Q: The target is a glutamyl-tRNA amidotransferase from the Microgenomates group, possibly just one domain: MDFKAQLMDQMKQAMKARDSVRVGTLRYLLSELKNAEIDQGELTPEAVTKVITKQVKQMKDALKDFVAAGRDEIVAEESQKIAILEEFLPDQMSDEDLEVLVSEVVSGTDERNMGKLIGMVMSKVSGQADGGRVSAAVKKALS

The starting binder is a nanobody, numbered sequentially along its chain: DVQLQASGGGSVQAGGSLRLSCVASQNVSNFFILGWYRQVPGSQRERVALIYLRETAYAGSVEGRFTISRDNAKNSIYLQMNNLKPEDSAVYYCRAASTSSYWGQGTQVTVSS

Co-folded model of the target and the binder:
């Protein structure tokens, strides 16, 4: 199914349900995807996943300040939006599967630079593990 | 690509005020994160003030003294700094972010006792 058509359909259903948080979240995501298409042309599913992953990361980083300020209502609301966006990401890889993938990457190359190995693994996880999990797994594999 | 130009820094005595400006090459409403950060040599860059969508947050050390704002018509982000202290001396950087993050080049603020 066309990813944009899926988003438009979900927005229609959220409007019928008067779920304003979901409507706003999906409208903003669609705007970000359209902006990415201007720069890159038609997006692959992997490119869509990267856009969503980056947006979630920026939202989580910003929330740290509101957590520190005790702004519980905005934290709860924004966490709900993050969860909505995460519905569009692939299922997360288990720790065991990630360790296997990292082991395969490390054994398949002479490269031992942490940053380069992390980049190689990130290209293979396809959004099923975030950079923090990948970095930890690579560090463990090299120790 | 997005360009940010920060200005308004300078030298001021403790208790004084400064207003920092940051002009973006695109409409600042295109970003859901707008912020000001500061850095002294040898330290990590510290977030000072943030606009997240419609909400603001401040580092505890500046709350009540600093105010972040924006002017969409001028594509600008501001930091009003009142009751300045010597420990506020730093290079101040503006930031605008959505899926990508863009930084200004910095403006020096020096507060003497």
């Amino acid at each position: 199914m066309d990813f944009k058509a899926q988003l438009m359909d979900q927005m229609k259903q959220a409007m019928k349900a008067r779920d304003s948080v979901r409507v706003g979240t999906l409208r903003y995501l669609l705007s970000e995807l359209k902006n990415a298409e201007i720069d890159q042309g038609e997006l692959t599913p992997e490119a869509v996943t990267k856009v969503i992953t980056k947006q979630v990361k920026q939202m989580k980083d910003a929330l740290k300040d509101f957590v520190a300020a005790g702004r519980d209502e905005i934290v709860a609301e924004e966490s709900q939006k993050i969860a909505i966006l995460e519905e569009f990401l692939p299922d997360q890889m288990s720790d065991e599967d990630l360790e296997v993938l990292v082991s395969e990457v490390v054994s398949g190359t002479d490269e031992r630079n942490m940053g380069k190995l992390i980049g190689m693994v990130m290209s293979k996880v396809s959004g099923q593990a975030d950079g923090g999990r990948v970095s930890a797994a690579v560090k463990k594999a090299l120790s | 690509d997005v360009q940010l130009q920060a200005s308004g820094g300078g030298s001021v005595q403790a208790g004084g005020s400064l207003r920092l400006s940051c002009v973006a090459s695109q409409n600042v409403s295109n970003f859901f994160i707008l912020g000001w950060y500061r850095q002294v040599p040898g330290s990590q860059r510290e977030r000072v003030a943030l606009i997240y969508l419609r909400e603001t947050a401040y580092a505890g050390s500046v709350e009540g003294r600093f105010t972040i704002s924006r002017d969409n018509a001028k594509n600008s982000i501001y930091l009003q700094m009142n009751n300045l202290k010597p420990e506020d001396s730093a290079v101040y950087y503006c930031r605008a972010a959505s899926t990508s993050s863009y930084w200004g080049q910095g403006t020096q603020v020096t507060v003497s006792s």

Where do they meet?

A: On a mostly helical surface. The nanobody's CDR1 lies against target Y28, Q55, Q58, M59 and A62. CDR2 covers target A62, F66 and I74 and reaches R71 and E78, while CDR3 meets E32, Q55 and Q58. Framework R47 pairs with target D61 and D65. All structures and binding changes here are computed, and none is confirmed by measurement.

Q: The first candidate mutates the binder with I33->N. Is its predicted binding weaker than the start's, or stronger?

A: Stronger, the prediction says. In CDR1, isoleucine rests against target Q58 and A62, whereas asparagine hydrogen-bonds to the Q58 backbone, probably a better use of that spot. Binder T99 also gains contact with target K54. This becomes the incumbent, the design to beat.

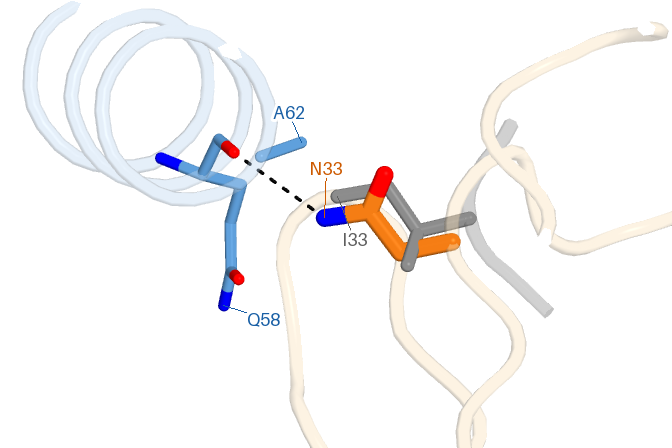
I33->N near target Q58 and A62, with the old side chain gray, the new one orange and target residues blue. Each close-up shows one of several predicted models, with close polar atoms joined by dashes; a bond that most other predictions lack is treated as absent in the text.

Q: Is V28->I + T99->S expected to let the binder engage more strongly?

A: Yes, as modelled, and both mutations are kept. CDR1 position 28 has no lasting target contact either way. In CDR3, serine retains threonine's hydrogen bond to target E32 but gives up contact with V51 and K54. These contacts don't explain the gain.

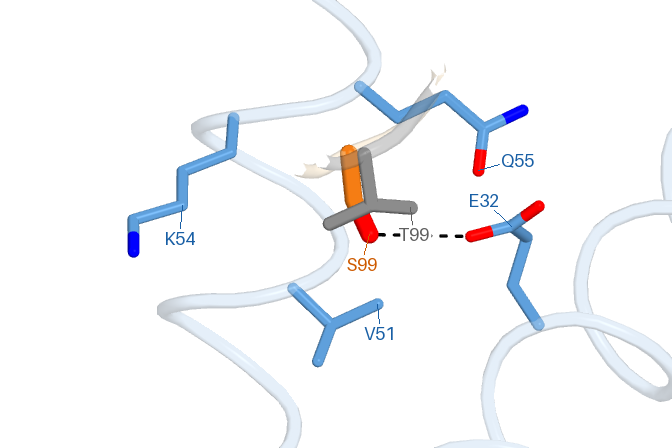
T99->S with target E32, V51, K54 and Q55.

Q: How should T56->V + S99->D rank against the incumbent?

A: Far below it in predicted binding. The pose changes: CDR2 position 56 loses its light contact with target F66 and R71, and D99 only brushes target Q80. Replacing a hydrogen bond to target E32 with a like charge may be responsible, though neither mutation is tested alone.

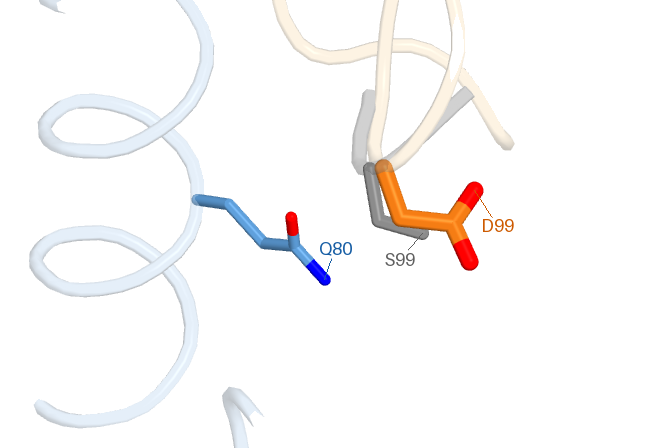
S99->D with target Q80, the old binder overlaid on the new pose.

Q: Would L53->D + A57->T make the predicted binding weaker or stronger?

A: Much weaker, most likely, with no reliable binding mode. In the incumbent's CDR2, L53 grazes target E78 and K81, and A57 sits against F66. Aspartate might repel E78, or threonine might crowd F66.

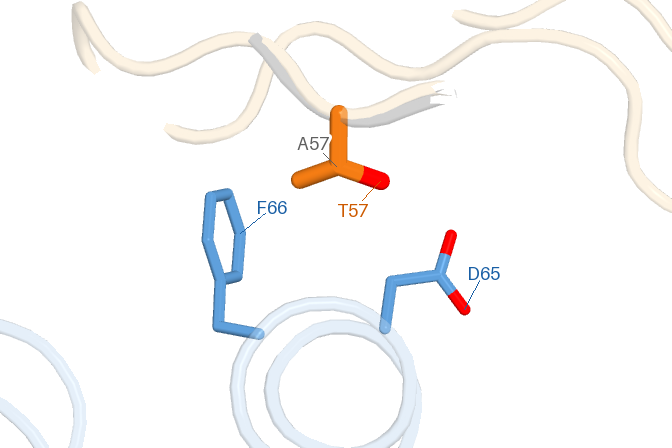
A57->T with target D65 and F66, overlaid on the earlier pose.

Q: Will F32->Y + L50->M + S99->D strengthen the modelled engagement?

A: No, it is predicted to be far weaker, and the binder cannot be placed with confidence. Binder F32 had fitted against target Y28, Q55, Q58 and M59, and L50 in CDR2 against A62 and D65. Aspartate again replaces the partner of target E32, but any of the three could matter.

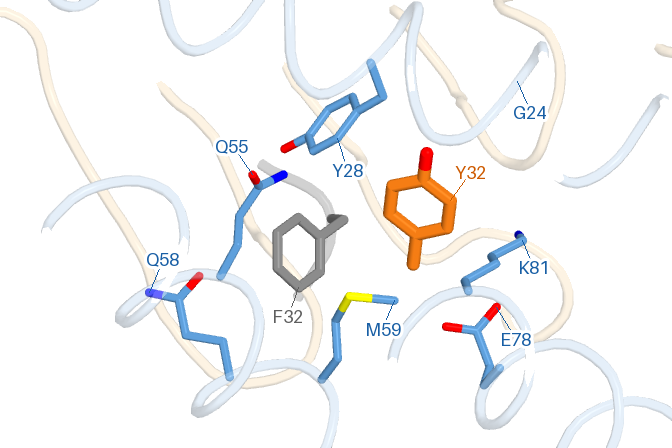
F32->Y with target residues including Y28, Q55, Q58 and M59.

Q: Where should F32->W + A97->I + S100->D rank?

A: Above the incumbent in computed binding, so all three carry forward. Tryptophan keeps target Q55, Q58 and M59 but leaves Y28. In CDR3, isoleucine presses against target Q58, which alanine only skims, and position 100 goes from no stable contact to a salt bridge with K54.

Binder L50 gains target F66, A57 gains D65, and S99 gains a backbone hydrogen bond to K54, while binder N33 and R95 lose their hydrogen bonds to Q58. The added packing and charge pair plausibly outweigh those losses, but no single mutation can take the credit.

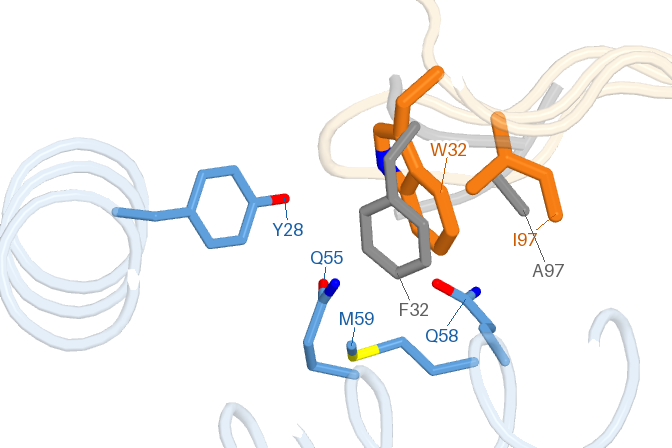
F32->W and A97->I with target Y28, Q55, Q58 and M59.

Q: With I97->F, is the computed binding weaker or stronger?

A: Weaker, by prediction. The ring keeps target Q58 and adds K54, and binder R95 regains its bond to Q58. However, binder S99 loses its backbone bond to K54, suggesting that the bulk disturbs the loop.

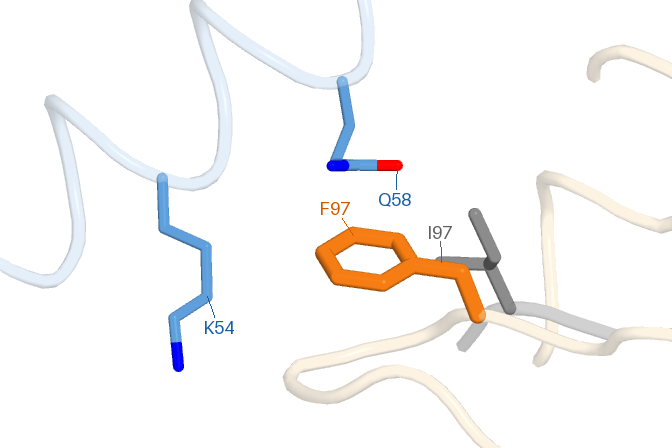
I97->F with target K54 and Q58.

Q: Is Y52->F predicted to make the binder hold more strongly?

A: No, far less strongly in the model, which finds no dependable pose. This CDR2 tyrosine lies against target A62, F66, I74 and E78 and hydrogen-bonds to E78. Phenylalanine lacks only the hydroxyl, so that bond appears important.

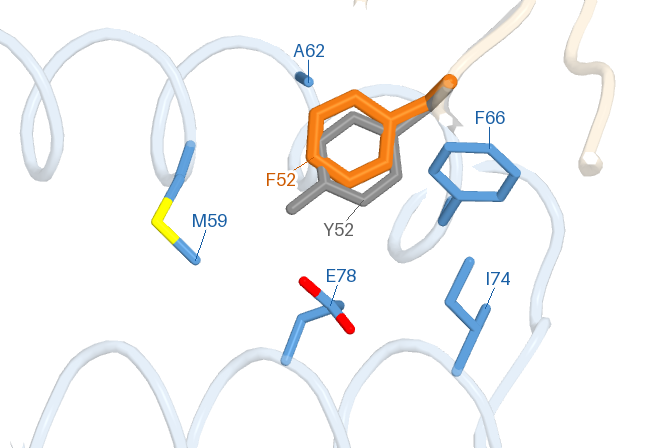
Y52->F with target A62, F66, I74 and E78, overlaid on the earlier pose.

Q: How should N33->Q + Y52->W rank?

A: Far lower in predicted binding, with the placement uncertain. Binder N33 now only brushes target Q58 and A62, and glutamine lengthens it. Tryptophan is bulkier than tyrosine and lacks its hydroxyl for target E78, making it the likelier cause.

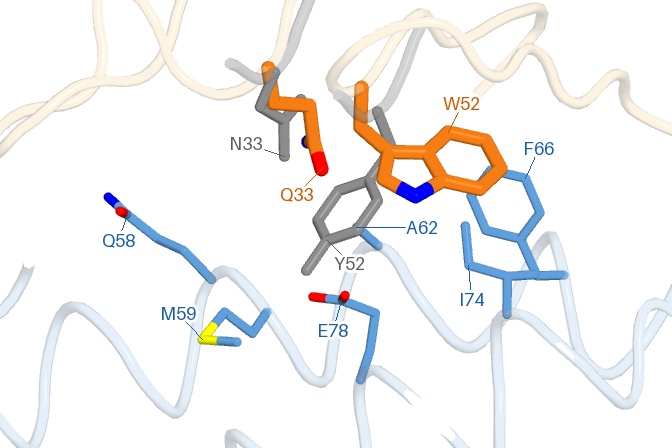
Y52->W and N33->Q with target Q58, A62, F66 and E78, overlaid on the earlier pose.

Q: Would L53->V + A57->M + I97->L be weaker or stronger in modelled binding?

A: Much weaker, most likely; no convincing complex emerges. Valine shortens a marginal contact with target E78 and K81, and leucine reshapes the side chain against Q58. Methionine may not fit where alanine nestles against target D65 and F66, but that is not tested separately.

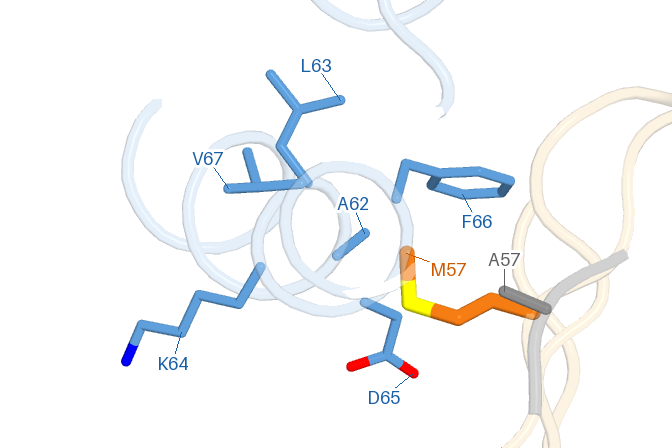
A57->M with target residues including D65 and F66, overlaid on the earlier pose.

Q: Will E55->R increase the computed engagement?

A: No, a large drop is predicted. This CDR2 glutamate rests on target F66 and I74 and forms a salt bridge with R71. Reversing its charge presumably turns attraction into repulsion. The binder adopts another pose, with the arginine against target K64, also positive.

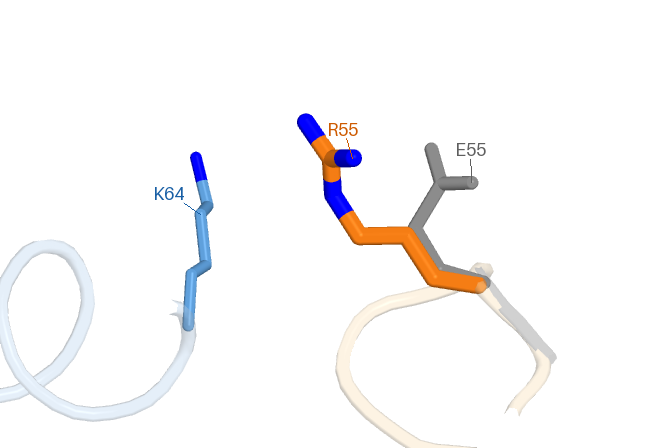
E55->R with target K64, the old binder overlaid on the new pose.

Q: Where should S98->R + S99->I rank?

A: About level in computed binding, so the incumbent stays. Binder S98 scarcely reaches target Y28, while S99 hydrogen-bonds to E32, N35 and, through a backbone bond, K54. Both replacements lean against target E32 instead, and that packing may offset the lost bonds.

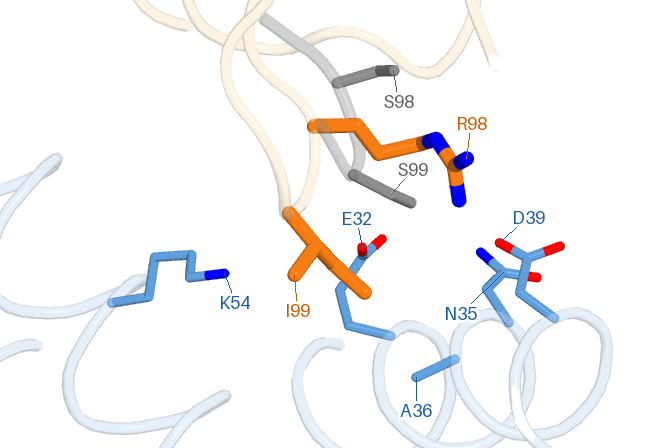
S98->R and S99->I with target E32, N35 and K54.

Q: Would Y52->V + E55->T + T56->S leave the predicted binding weaker or stronger?

A: Far weaker, the model suggests, without a trustworthy pose. The mutations remove the ring and hydroxyl facing target F66 and E78, remove the charge pairing with R71, and alter binder T56, whose backbone bonds to R71. The first two losses seem the likelier causes.

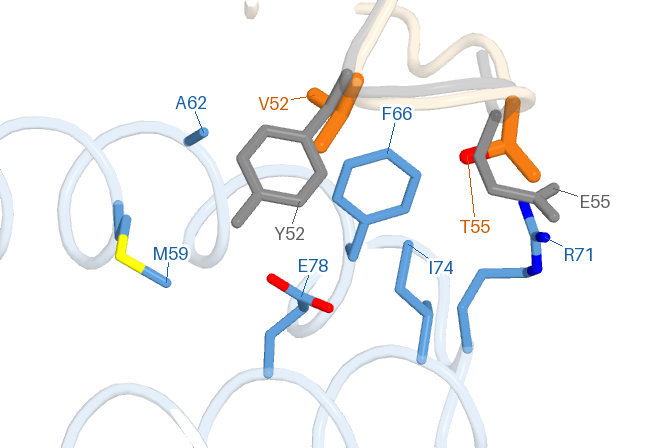
Y52->V and E55->T with target F66, R71, I74 and E78, overlaid on the earlier pose.

Q: Is L53->R + S99->L + D100->V predicted to give a stronger hold?

A: No, a weaker one is expected. Arginine gains a salt bridge to target E78 but approaches the like-charged K81. Leucine trades serine's bonds for a backbone bond to target E32 and contact with A36 and V51. Valine only grazes target K54, and losing that salt bridge may contribute.

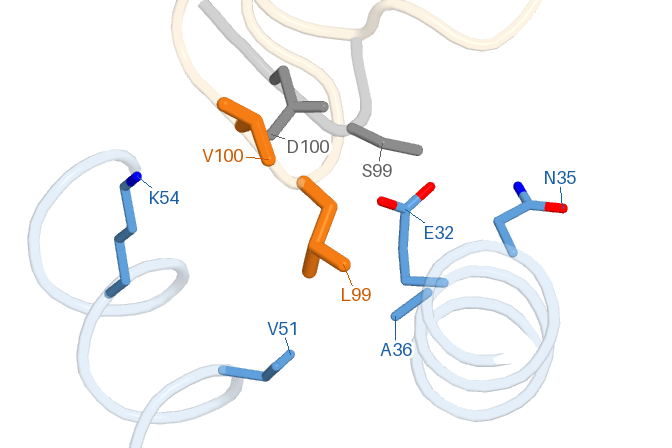
S99->L and D100->V with target E32, A36, V51 and K54.

Q: How should Y52->L + D100->M rank?

A: Far below the incumbent in predicted binding, with no settled placement. Neither the tyrosine's hydrogen bond to target E78 nor the aspartate's salt bridge to K54 is available to these nonpolar replacements, and both losses could matter.

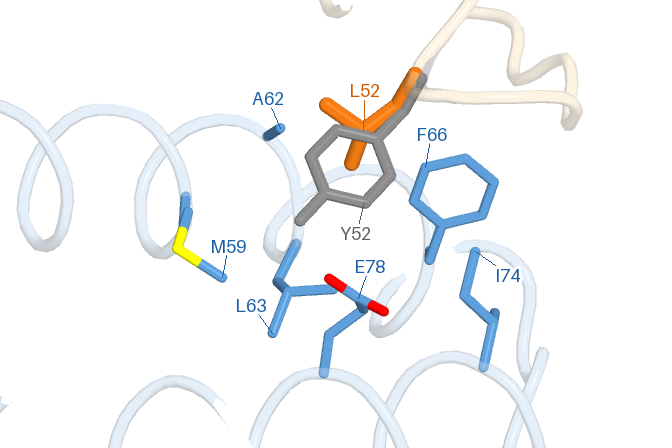
Y52->L with target A62, F66, I74 and E78, overlaid on the earlier pose.

Q: With W32->F + I97->E, is the expected binding weaker or stronger?

A: Much weaker, most likely. Phenylalanine keeps target Q58 and M59 but swaps Q55 for Y28. Glutamate still contacts target Q58, and binder S98 gains a backbone bond there. Binder L50 loses target F66, and S99 its bond to E32. Charge at position 97 may be unwelcome, though it is not tested alone.

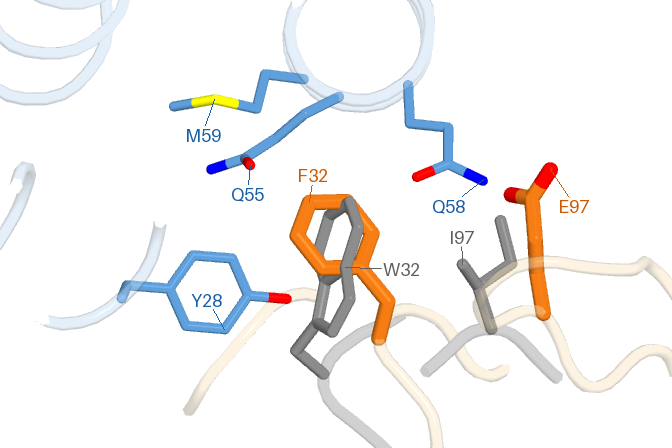
W32->F and I97->E with target Y28, Q55, Q58 and M59.

Q: Will L53->I + E55->D tighten the modelled binding?

A: No, it is predicted to be much weaker. Isoleucine skims target E78 and K81 as leucine does, and the shorter aspartate keeps F66, I74 and the R71 salt bridge. Binder S99 loses its bond to target E32, but the contacts hardly explain so large a drop.

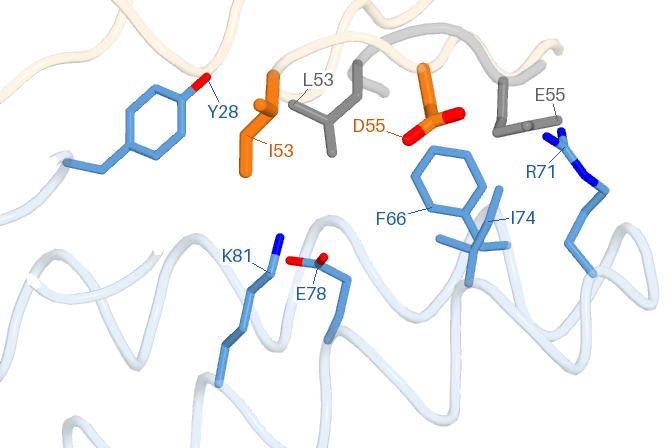
E55->D and L53->I with target F66, R71, I74, E78 and K81.

Q: Which design is best overall?

A: The one carrying V28->I + F32->W + I33->N + A97->I + T99->S + S100->D. Its predicted binding ranks far above the start's, with moderate confidence in the interface.

Its sequence is: DVQLQASGGGSVQAGGSLRLSCVASQNISNFWNLGWYRQVPGSQRERVALIYLRETAYAGSVEGRFTISRDNAKNSIYLQMNNLKPEDSAVYYCRAISSDSYWGQGTQVTVSS

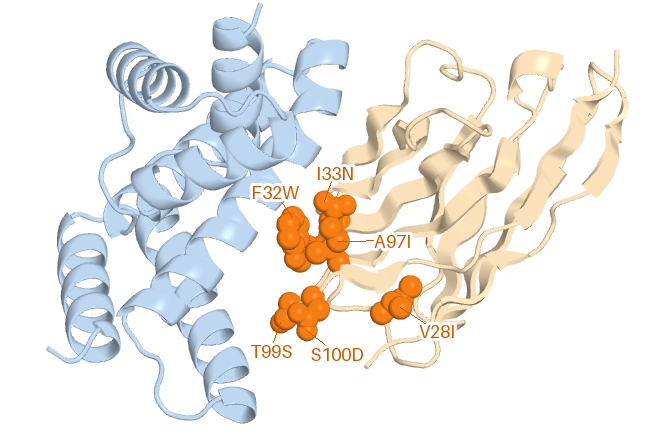
The final complex, with the target pale blue, the binder pale orange and side chains changed from the start as orange spheres.

Q: What does this target want from a binder?

A: The predictions favor a CDR2 that covers target A62, F66 and I74, with tyrosine at binder position 52 bonding to target E78 and glutamate at 55 pairing with R71. Binder L50 and a small A57 complete that patch. Framework R47, never varied, pairs with target D61 and D65.

They favor asparagine over isoleucine at binder position 33 and, as a set, tryptophan at 32 against target Q55, Q58 and M59, isoleucine at 97 against Q58, and aspartate at 100 opposite K54. Serine suits binder position 99 beside target E32, though isoleucine is tolerated there alongside R98.

They argue against replacing binder Y52, a positive charge at 55 and phenylalanine at 97. Acidic residues at 97 or 99, larger ones at 57 and changes at 53 also look unfavorable, but are seen only in combination with other mutations.